Designing a minibinder against PatD

The site on PatD, a heterocyst frequency control protein from Cyanophyceae, poses a mixed chemical problem. Hydrophobic side chains lie exposed along a helix, with charged and polar groups close around them. A binder has to cover the oily surface while offering partners to any polar groups it takes away from water.

The target sequence is: MILMVSLPYPSRYQTLKEQLQAVERLAIASQPDVAQVQAAFLQAQQWFQQAILDDTEAAIPEAIAGEVQAYGVELNKQLRLLGIDVMFLQSSRQAQTRMQRQAQIRDRLQLLQTYCDRVLALDSDPAADSEPPSA

The starting design, a helical minibinder of 72 residues, is: DVDDDDDDDDYIEKILSEIQDFIKKVLDDDVKNPPSLQKALAVIKKLIKKSPPSDSDFLRKIKRYLIWILNP

All structures and binding outcomes here are computational estimates, and none has been measured. Each variant is made from the best design so far, the incumbent, and compared with it. Edits always refer to the binder.

Q: Is predicted binding lower or higher after D55Y and I62W?

A: Lower. In the binder's third helix, Asp55 forms a salt bridge with target Arg93, and Ile62 rests against target Met87 and Phe88. The variant cannot be placed reliably, so its contacts are unknown. Losing the charge or crowding the hydrophobic patch could each be responsible.

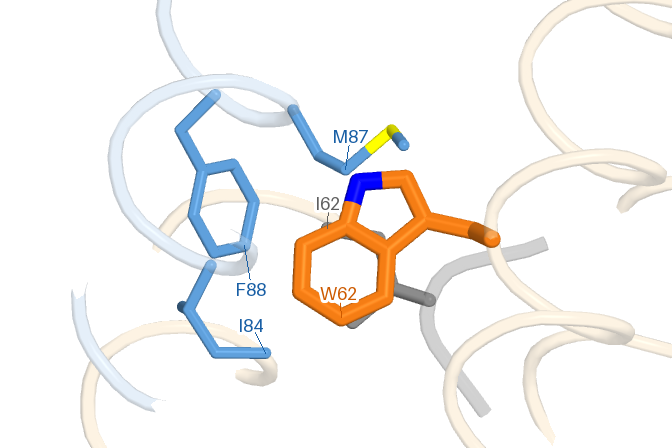
The I62W edit near target Ile84, Met87 and Phe88, with the old side chain in gray, the new one in orange and target residues in blue. The close-ups each come from a single predicted structure, whose polar contacts are dashed; some don't hold up in repeat predictions, and the text doesn't count them.

Q: What would you expect if Q20L and L70F were applied?

A: Probably weaker binding. Gln20, in the binder's first helix, hydrogen-bonds to target Asp85, Arg101 and Gln104, which a leucine side chain cannot do. Binder Leu70, in the third helix, has no consistent contact. With no trustworthy model of the new complex, neither edit can be singled out.

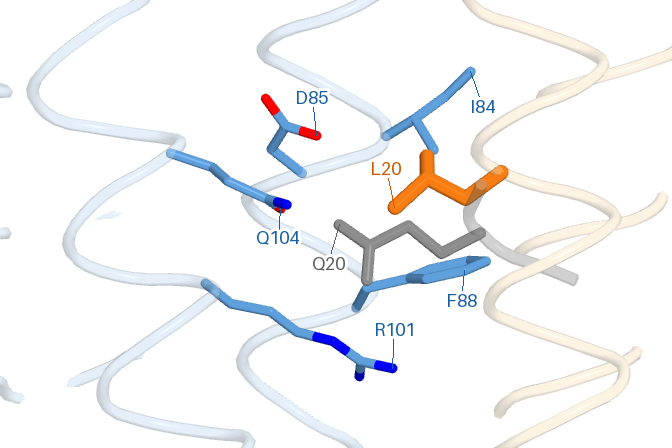
The Q20L edit beside target Asp85, Phe88, Arg101 and Gln104.

Q: Were the binder to carry L16Y and K61I, how would it fare?

A: Likely worse than the incumbent. Binder Leu16, in the first helix, lies against target Phe88, while Lys61 in its third helix only grazes target Met87. Tyrosine adds bulk and isoleucine removes a charge, but the variant's placement is too uncertain to show which matters.

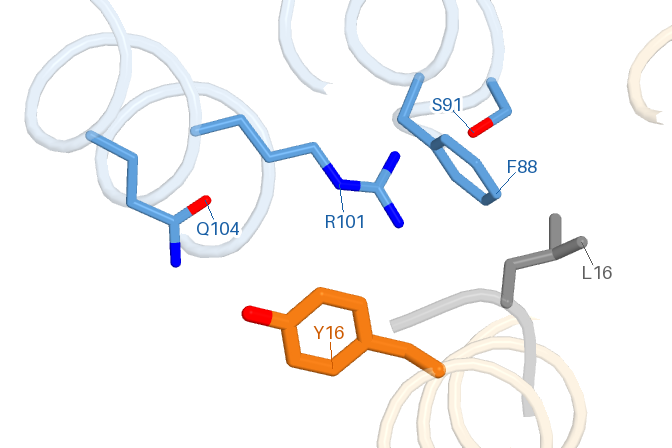
The L16Y edit laid onto the earlier design's pose, with target Phe88, Ser91, Arg101 and Gln104.

Q: Is the combination of Q20D, K61I and I62Y deleterious or advantageous?

A: It is predicted to be deleterious, again without a dependable pose. An aspartate at binder position 20 might repel target Asp85, the glutamine's former partner, and tyrosine might fit poorly where binder Ile62 meets target Met87 and Phe88. The loss of binder Lys61 could also contribute.

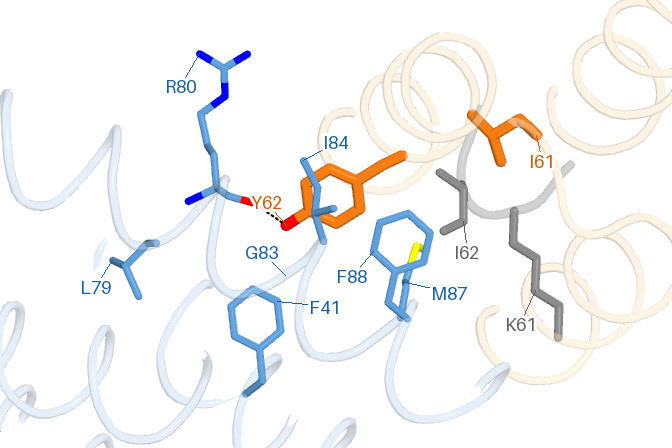
The I62Y and K61I edits, with target residues including Phe41, Ile84, Met87 and Phe88.

Q: Should a variant with Q20W, L27F and Y65V bind better or worse than the incumbent?

A: Worse, by the prediction. Larger rings replace the binder's hydrogen-bonding Gln20 and its Leu27, which touches target Leu81. In the binder's third helix, a small valine replaces Tyr65, which covers target Gly83, Ile84 and Met87. No clear binding arrangement emerges to separate these effects, and the starting design remains the incumbent.

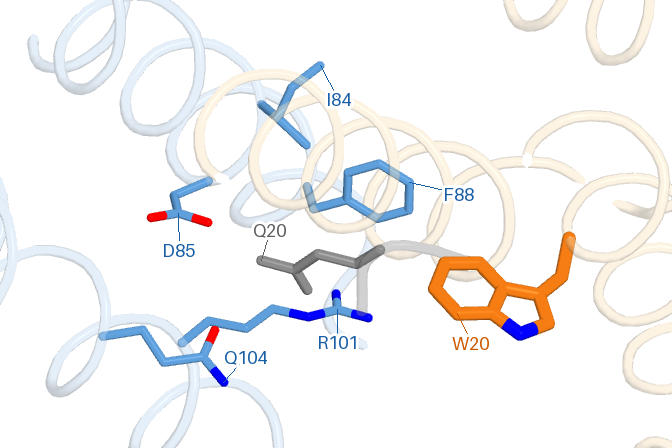
The Q20W edit laid onto the earlier design's pose, near target Asp85, Phe88, Arg101 and Gln104.

Q: If we introduce I69L, should we expect the binder to improve?

A: Yes, improvement is expected, and the edit is carried forward. Ile69, in the binder's third helix, makes a backbone hydrogen bond to target Arg80, whereas the leucine has no persistent contact in this model. The contacts do not explain the gain.

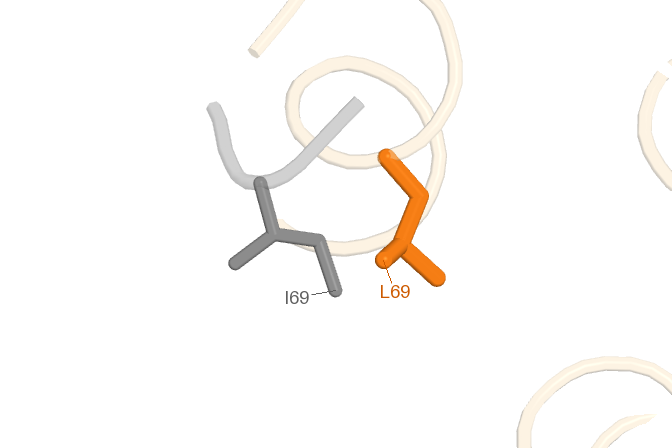
The I69L edit, with the old binder laid onto the new pose and no target residue near enough to draw.

Q: Is modelled binding lower or higher after K24Y and L70F?

A: Lower. Lys24, in the binder's first helix, lies along target Leu81 and Ile84 and forms a salt bridge with Asp85, though it also sits near the like charge of target Arg108. Tyrosine keeps the packing and hydrogen-bonds to target Asp85 and Gln104, while binder Gln20 loses its bond to that aspartate. Binder Phe70 merely brushes target Arg80, against which binder Leu69 now settles. Either edit could account for the decline.

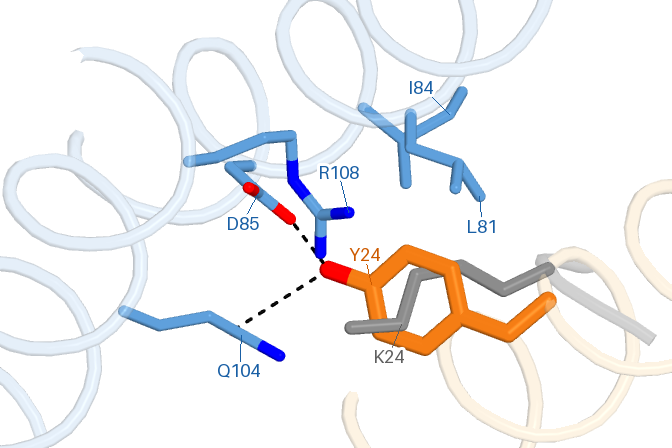
The K24Y edit among target Leu81, Ile84, Asp85, Gln104 and Arg108.

Q: What would you expect from E13D, S17D and P72N together?

A: Probably stronger binding, so this variant becomes the incumbent. In the binder's first helix, the shorter Asp13 keeps the hydrogen bonds to the backbone of target loop residues Arg93 and Gln94, and also bonds to target Thr97. Binder Asp17 turns a hydrogen bond with target Arg101 into a salt bridge. The binder's terminal residue 72 makes no lasting contact in either form. Better pairing with this positively charged edge is a plausible cause, although no edit is tested alone.

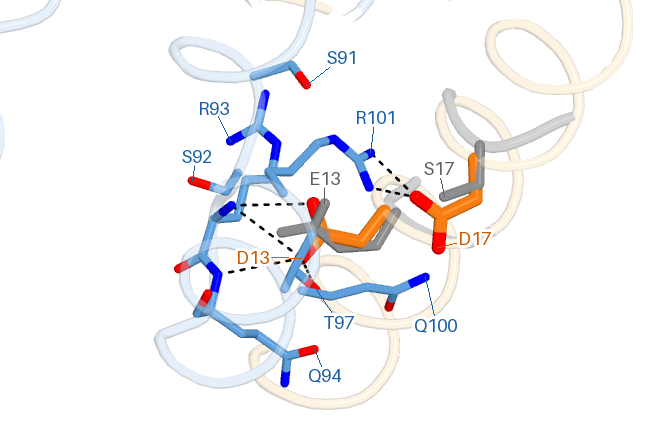
The E13D and S17D edits near target Arg93, Gln94, Thr97 and Arg101.

Q: Were the binder to carry D10E, K24Y and D28E, how would it fare?

A: Likely better than the incumbent, and all three first-helix edits are kept. Binder position 10 skims target Gln94 before and after, and binder Glu28 stays against target Lys77 but loses the salt bridge. Binder Tyr24 again hydrogen-bonds to target Asp85 and Gln104, and binder Gln20 again lets go of that aspartate. Removing a positive charge near target Arg108 may help, but K24Y appears in both a losing and a winning variant, so its own contribution is unresolved.

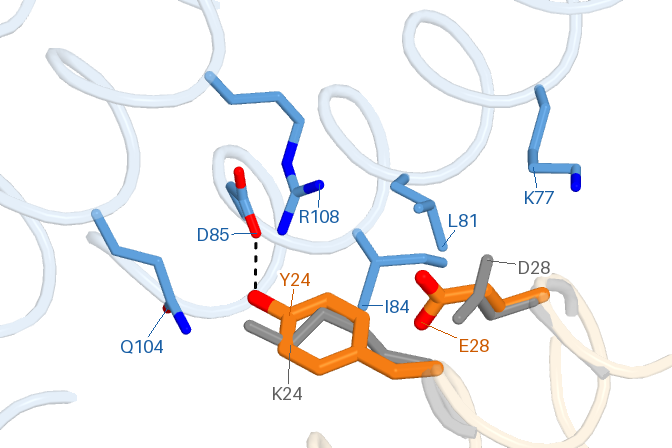
The K24Y and D28E edits with target Lys77, Leu81, Asp85, Gln104 and Arg108.

Q: Are L16N and I19L deleterious or advantageous?

A: They are computed to be advantageous, and both join the incumbent. These first-helix positions touch target Phe88 before and after. Elsewhere, binder Asp30 gains a salt bridge with target Arg80, binder Asp57 a hydrogen bond to target Gln90, and binder Phe58 contact with target Phe88. The benefit may come from a subtle change in how the whole binder sits.

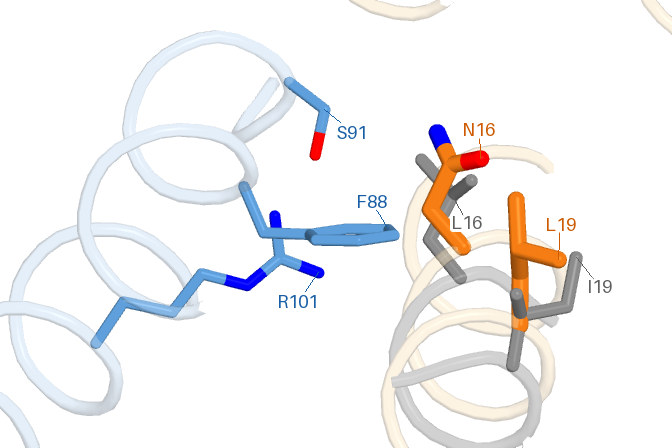
The L16N and I19L edits beside target Phe88, Ser91 and Arg101.

Q: Should the L19R variant bind better or worse than the incumbent?

A: It is predicted to bind worse. Arginine still lies against target Phe88, and binder Asn72 gains a backbone hydrogen bond to target Gln49. However, target Arg80 loses its salt bridge with binder Asp30 and its backbone bond with binder Tyr65. A charged group beside the aromatic patch may unsettle the fit farther along.

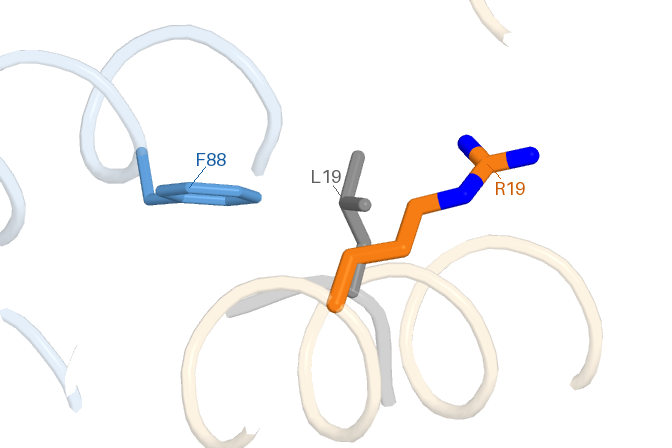
The L19R edit next to target Phe88.

Q: If we introduce Q20L alone, should we expect the binder to improve?

A: No, expect no meaningful change, so the incumbent stays. Binder Gln20 by now simply leans on target Phe88, and leucine does likewise, though binder Tyr24 loses touch with target Ile84. Unlike in the starting design, the glutamine has no steady hydrogen bonds to forfeit, which may explain the tolerance.

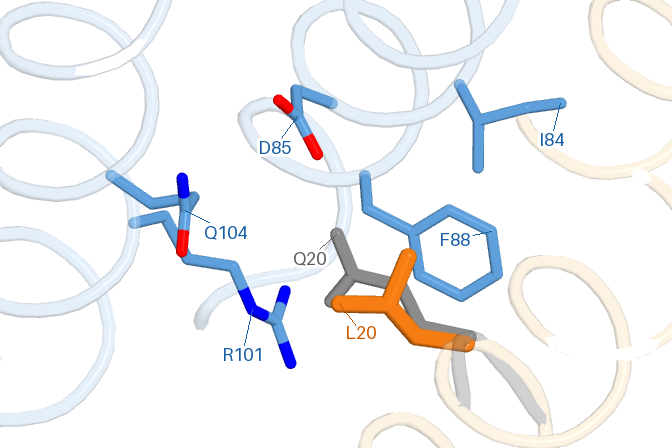
The Q20L edit with target Ile84, Asp85, Phe88, Arg101 and Gln104.

Q: Is predicted binding lower or higher after Q20L and Y65Q?

A: Lower. In the incumbent, binder Tyr65 nestles among target Phe41, Arg80, Gly83 and Ile84 and hydrogen-bonds to the backbone of target Leu79 and Arg80. Glutamine gives all this up for contact with target Met87, while binder Leu20 touches target Phe88 and Arg101. Binder Tyr24 and Leu27 also come away from target Ile84. Since Q20L alone is neutral, Y65Q is the likely cause.

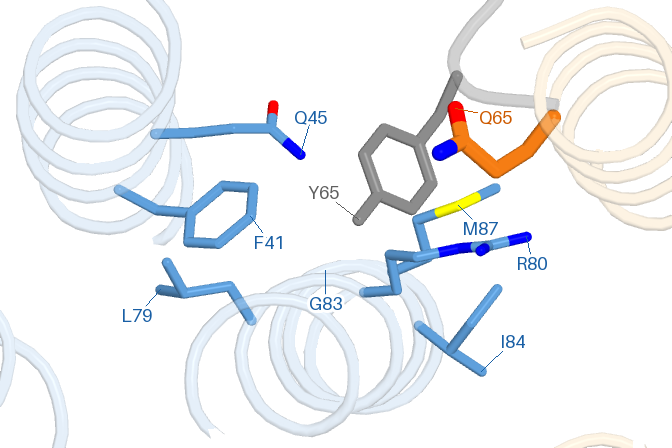
The Y65Q edit among target Phe41, Leu79, Arg80, Gly83, Ile84 and Met87.

Q: What would you expect if D6Q were applied?

A: Expect roughly unchanged binding, and the edit is not kept. Asp6, in the binder's acidic opening loop, has no regular partner, and glutamine only just reaches target Gln94. The position seems too peripheral to matter much.

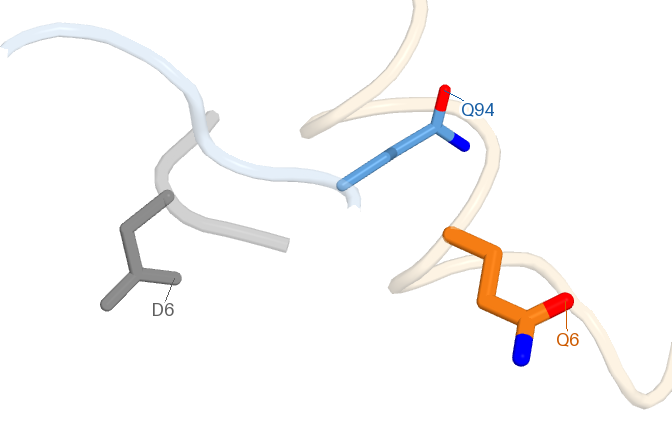
The D6Q edit near target Gln94, with the old binder laid onto the new pose.

Q: Were the binder to carry V43T and I62V, how would it fare?

A: Likely on par with the incumbent, which is retained. Position 43, in the binder's second helix, does not engage the target in either form. Binder Val62 still meets target Met87 and Phe88, so a slightly smaller hydrophobic side chain appears sufficient.

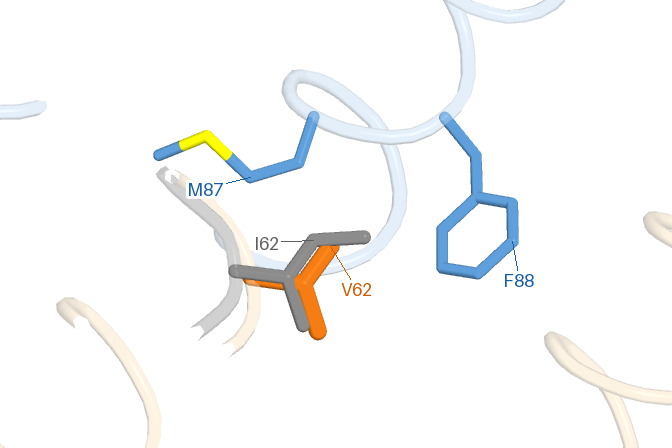
The I62V edit against target Met87 and Phe88.

Q: Is Y65I deleterious or advantageous?

A: It is predicted to be severely deleterious. Isoleucine touches target Met87 and Phe88, abandoning the tyrosine's niche and its hydrogen bonds to the target backbone. Binder Trp68 picks up target Phe41 and Gly83, but the salt bridges from binder Asp30 to target Arg80 and from binder Asp55 to target Arg93 disappear. Hydrophobicity alone seems a poor substitute for a long, flat ring tipped with a hydroxyl.

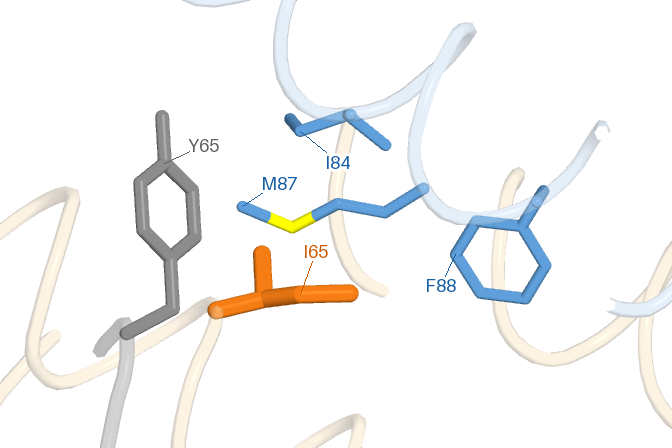
The Y65I edit near target Ile84, Met87 and Phe88, with the old binder laid onto the new pose.

Q: Should the Q20K variant bind better or worse than the incumbent?

A: Neither; it is expected to bind about the same and is set aside. Lysine keeps the contact with target Phe88 and hydrogen-bonds to target Gln104. It also approaches the positive charge of target Arg101, and binder Asp30 loses its salt bridge with target Arg80. These effects may roughly cancel.

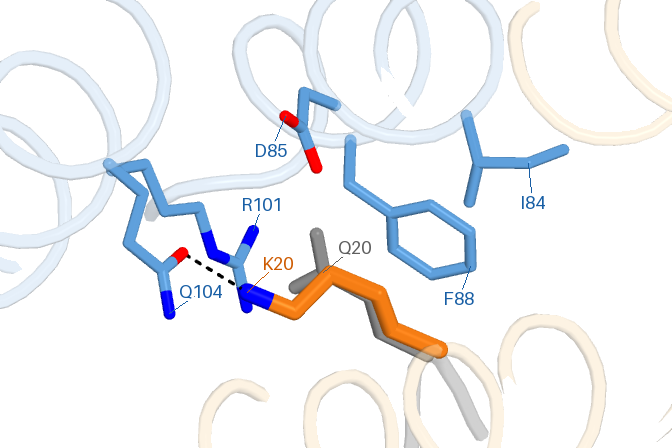
The Q20K edit beside target Asp85, Phe88, Arg101 and Gln104.

The best design overall carries D10E, E13D, L16N, S17D, I19L, K24Y, D28E, I69L and P72N. It is predicted to bind far better than the start, and its interface is modelled with confidence.

Its sequence is: DVDDDDDDDEYIDKINDELQDFIYKVLEDDVKNPPSLQKALAVIKKLIKKSPPSDSDFLRKIKRYLIWLLNN

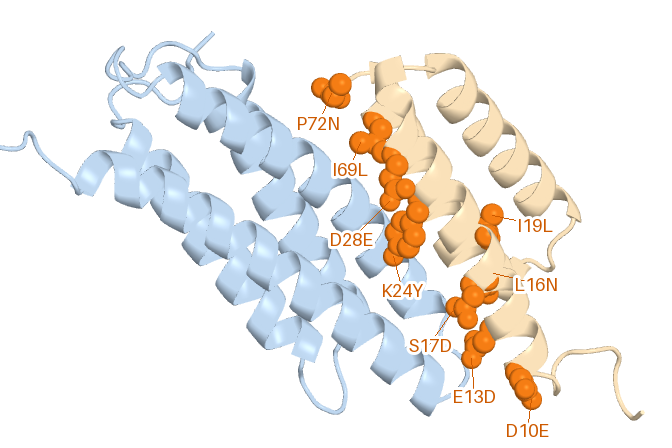
The whole final complex, with the target in pale blue, the binder in pale orange and side chains that differ from the start as orange spheres.

The predictions favor a binder that covers target Leu81, Ile84, Met87 and Phe88 with hydrophobic side chains, here Leu19, Ile23 and Leu27 from its first helix and Phe58 and Ile62 from its third. The clearest preference is for tyrosine at binder position 65, lying over target Gly83 and bonding to the nearby backbone. Leucine is preferred to isoleucine at 69, for unclear reasons.

Around this core, the favored design pairs acids with the target's arginines: binder Asp9 and Asp55 with Arg93, Asp17 with Arg101, and Asp30 with Arg80. Binder Asp13 holds the target loop's backbone, and binder Tyr24 combines packing with a bond to target Asp85, though both are supported only by grouped edits. In the final setting, binder position 20 accepts glutamine, leucine or lysine, and 62 accepts valine. The predictions argue against replacing Tyr65, against arginine at 19 and, less certainly, against large aromatic rings at 62 or phenylalanine at 70.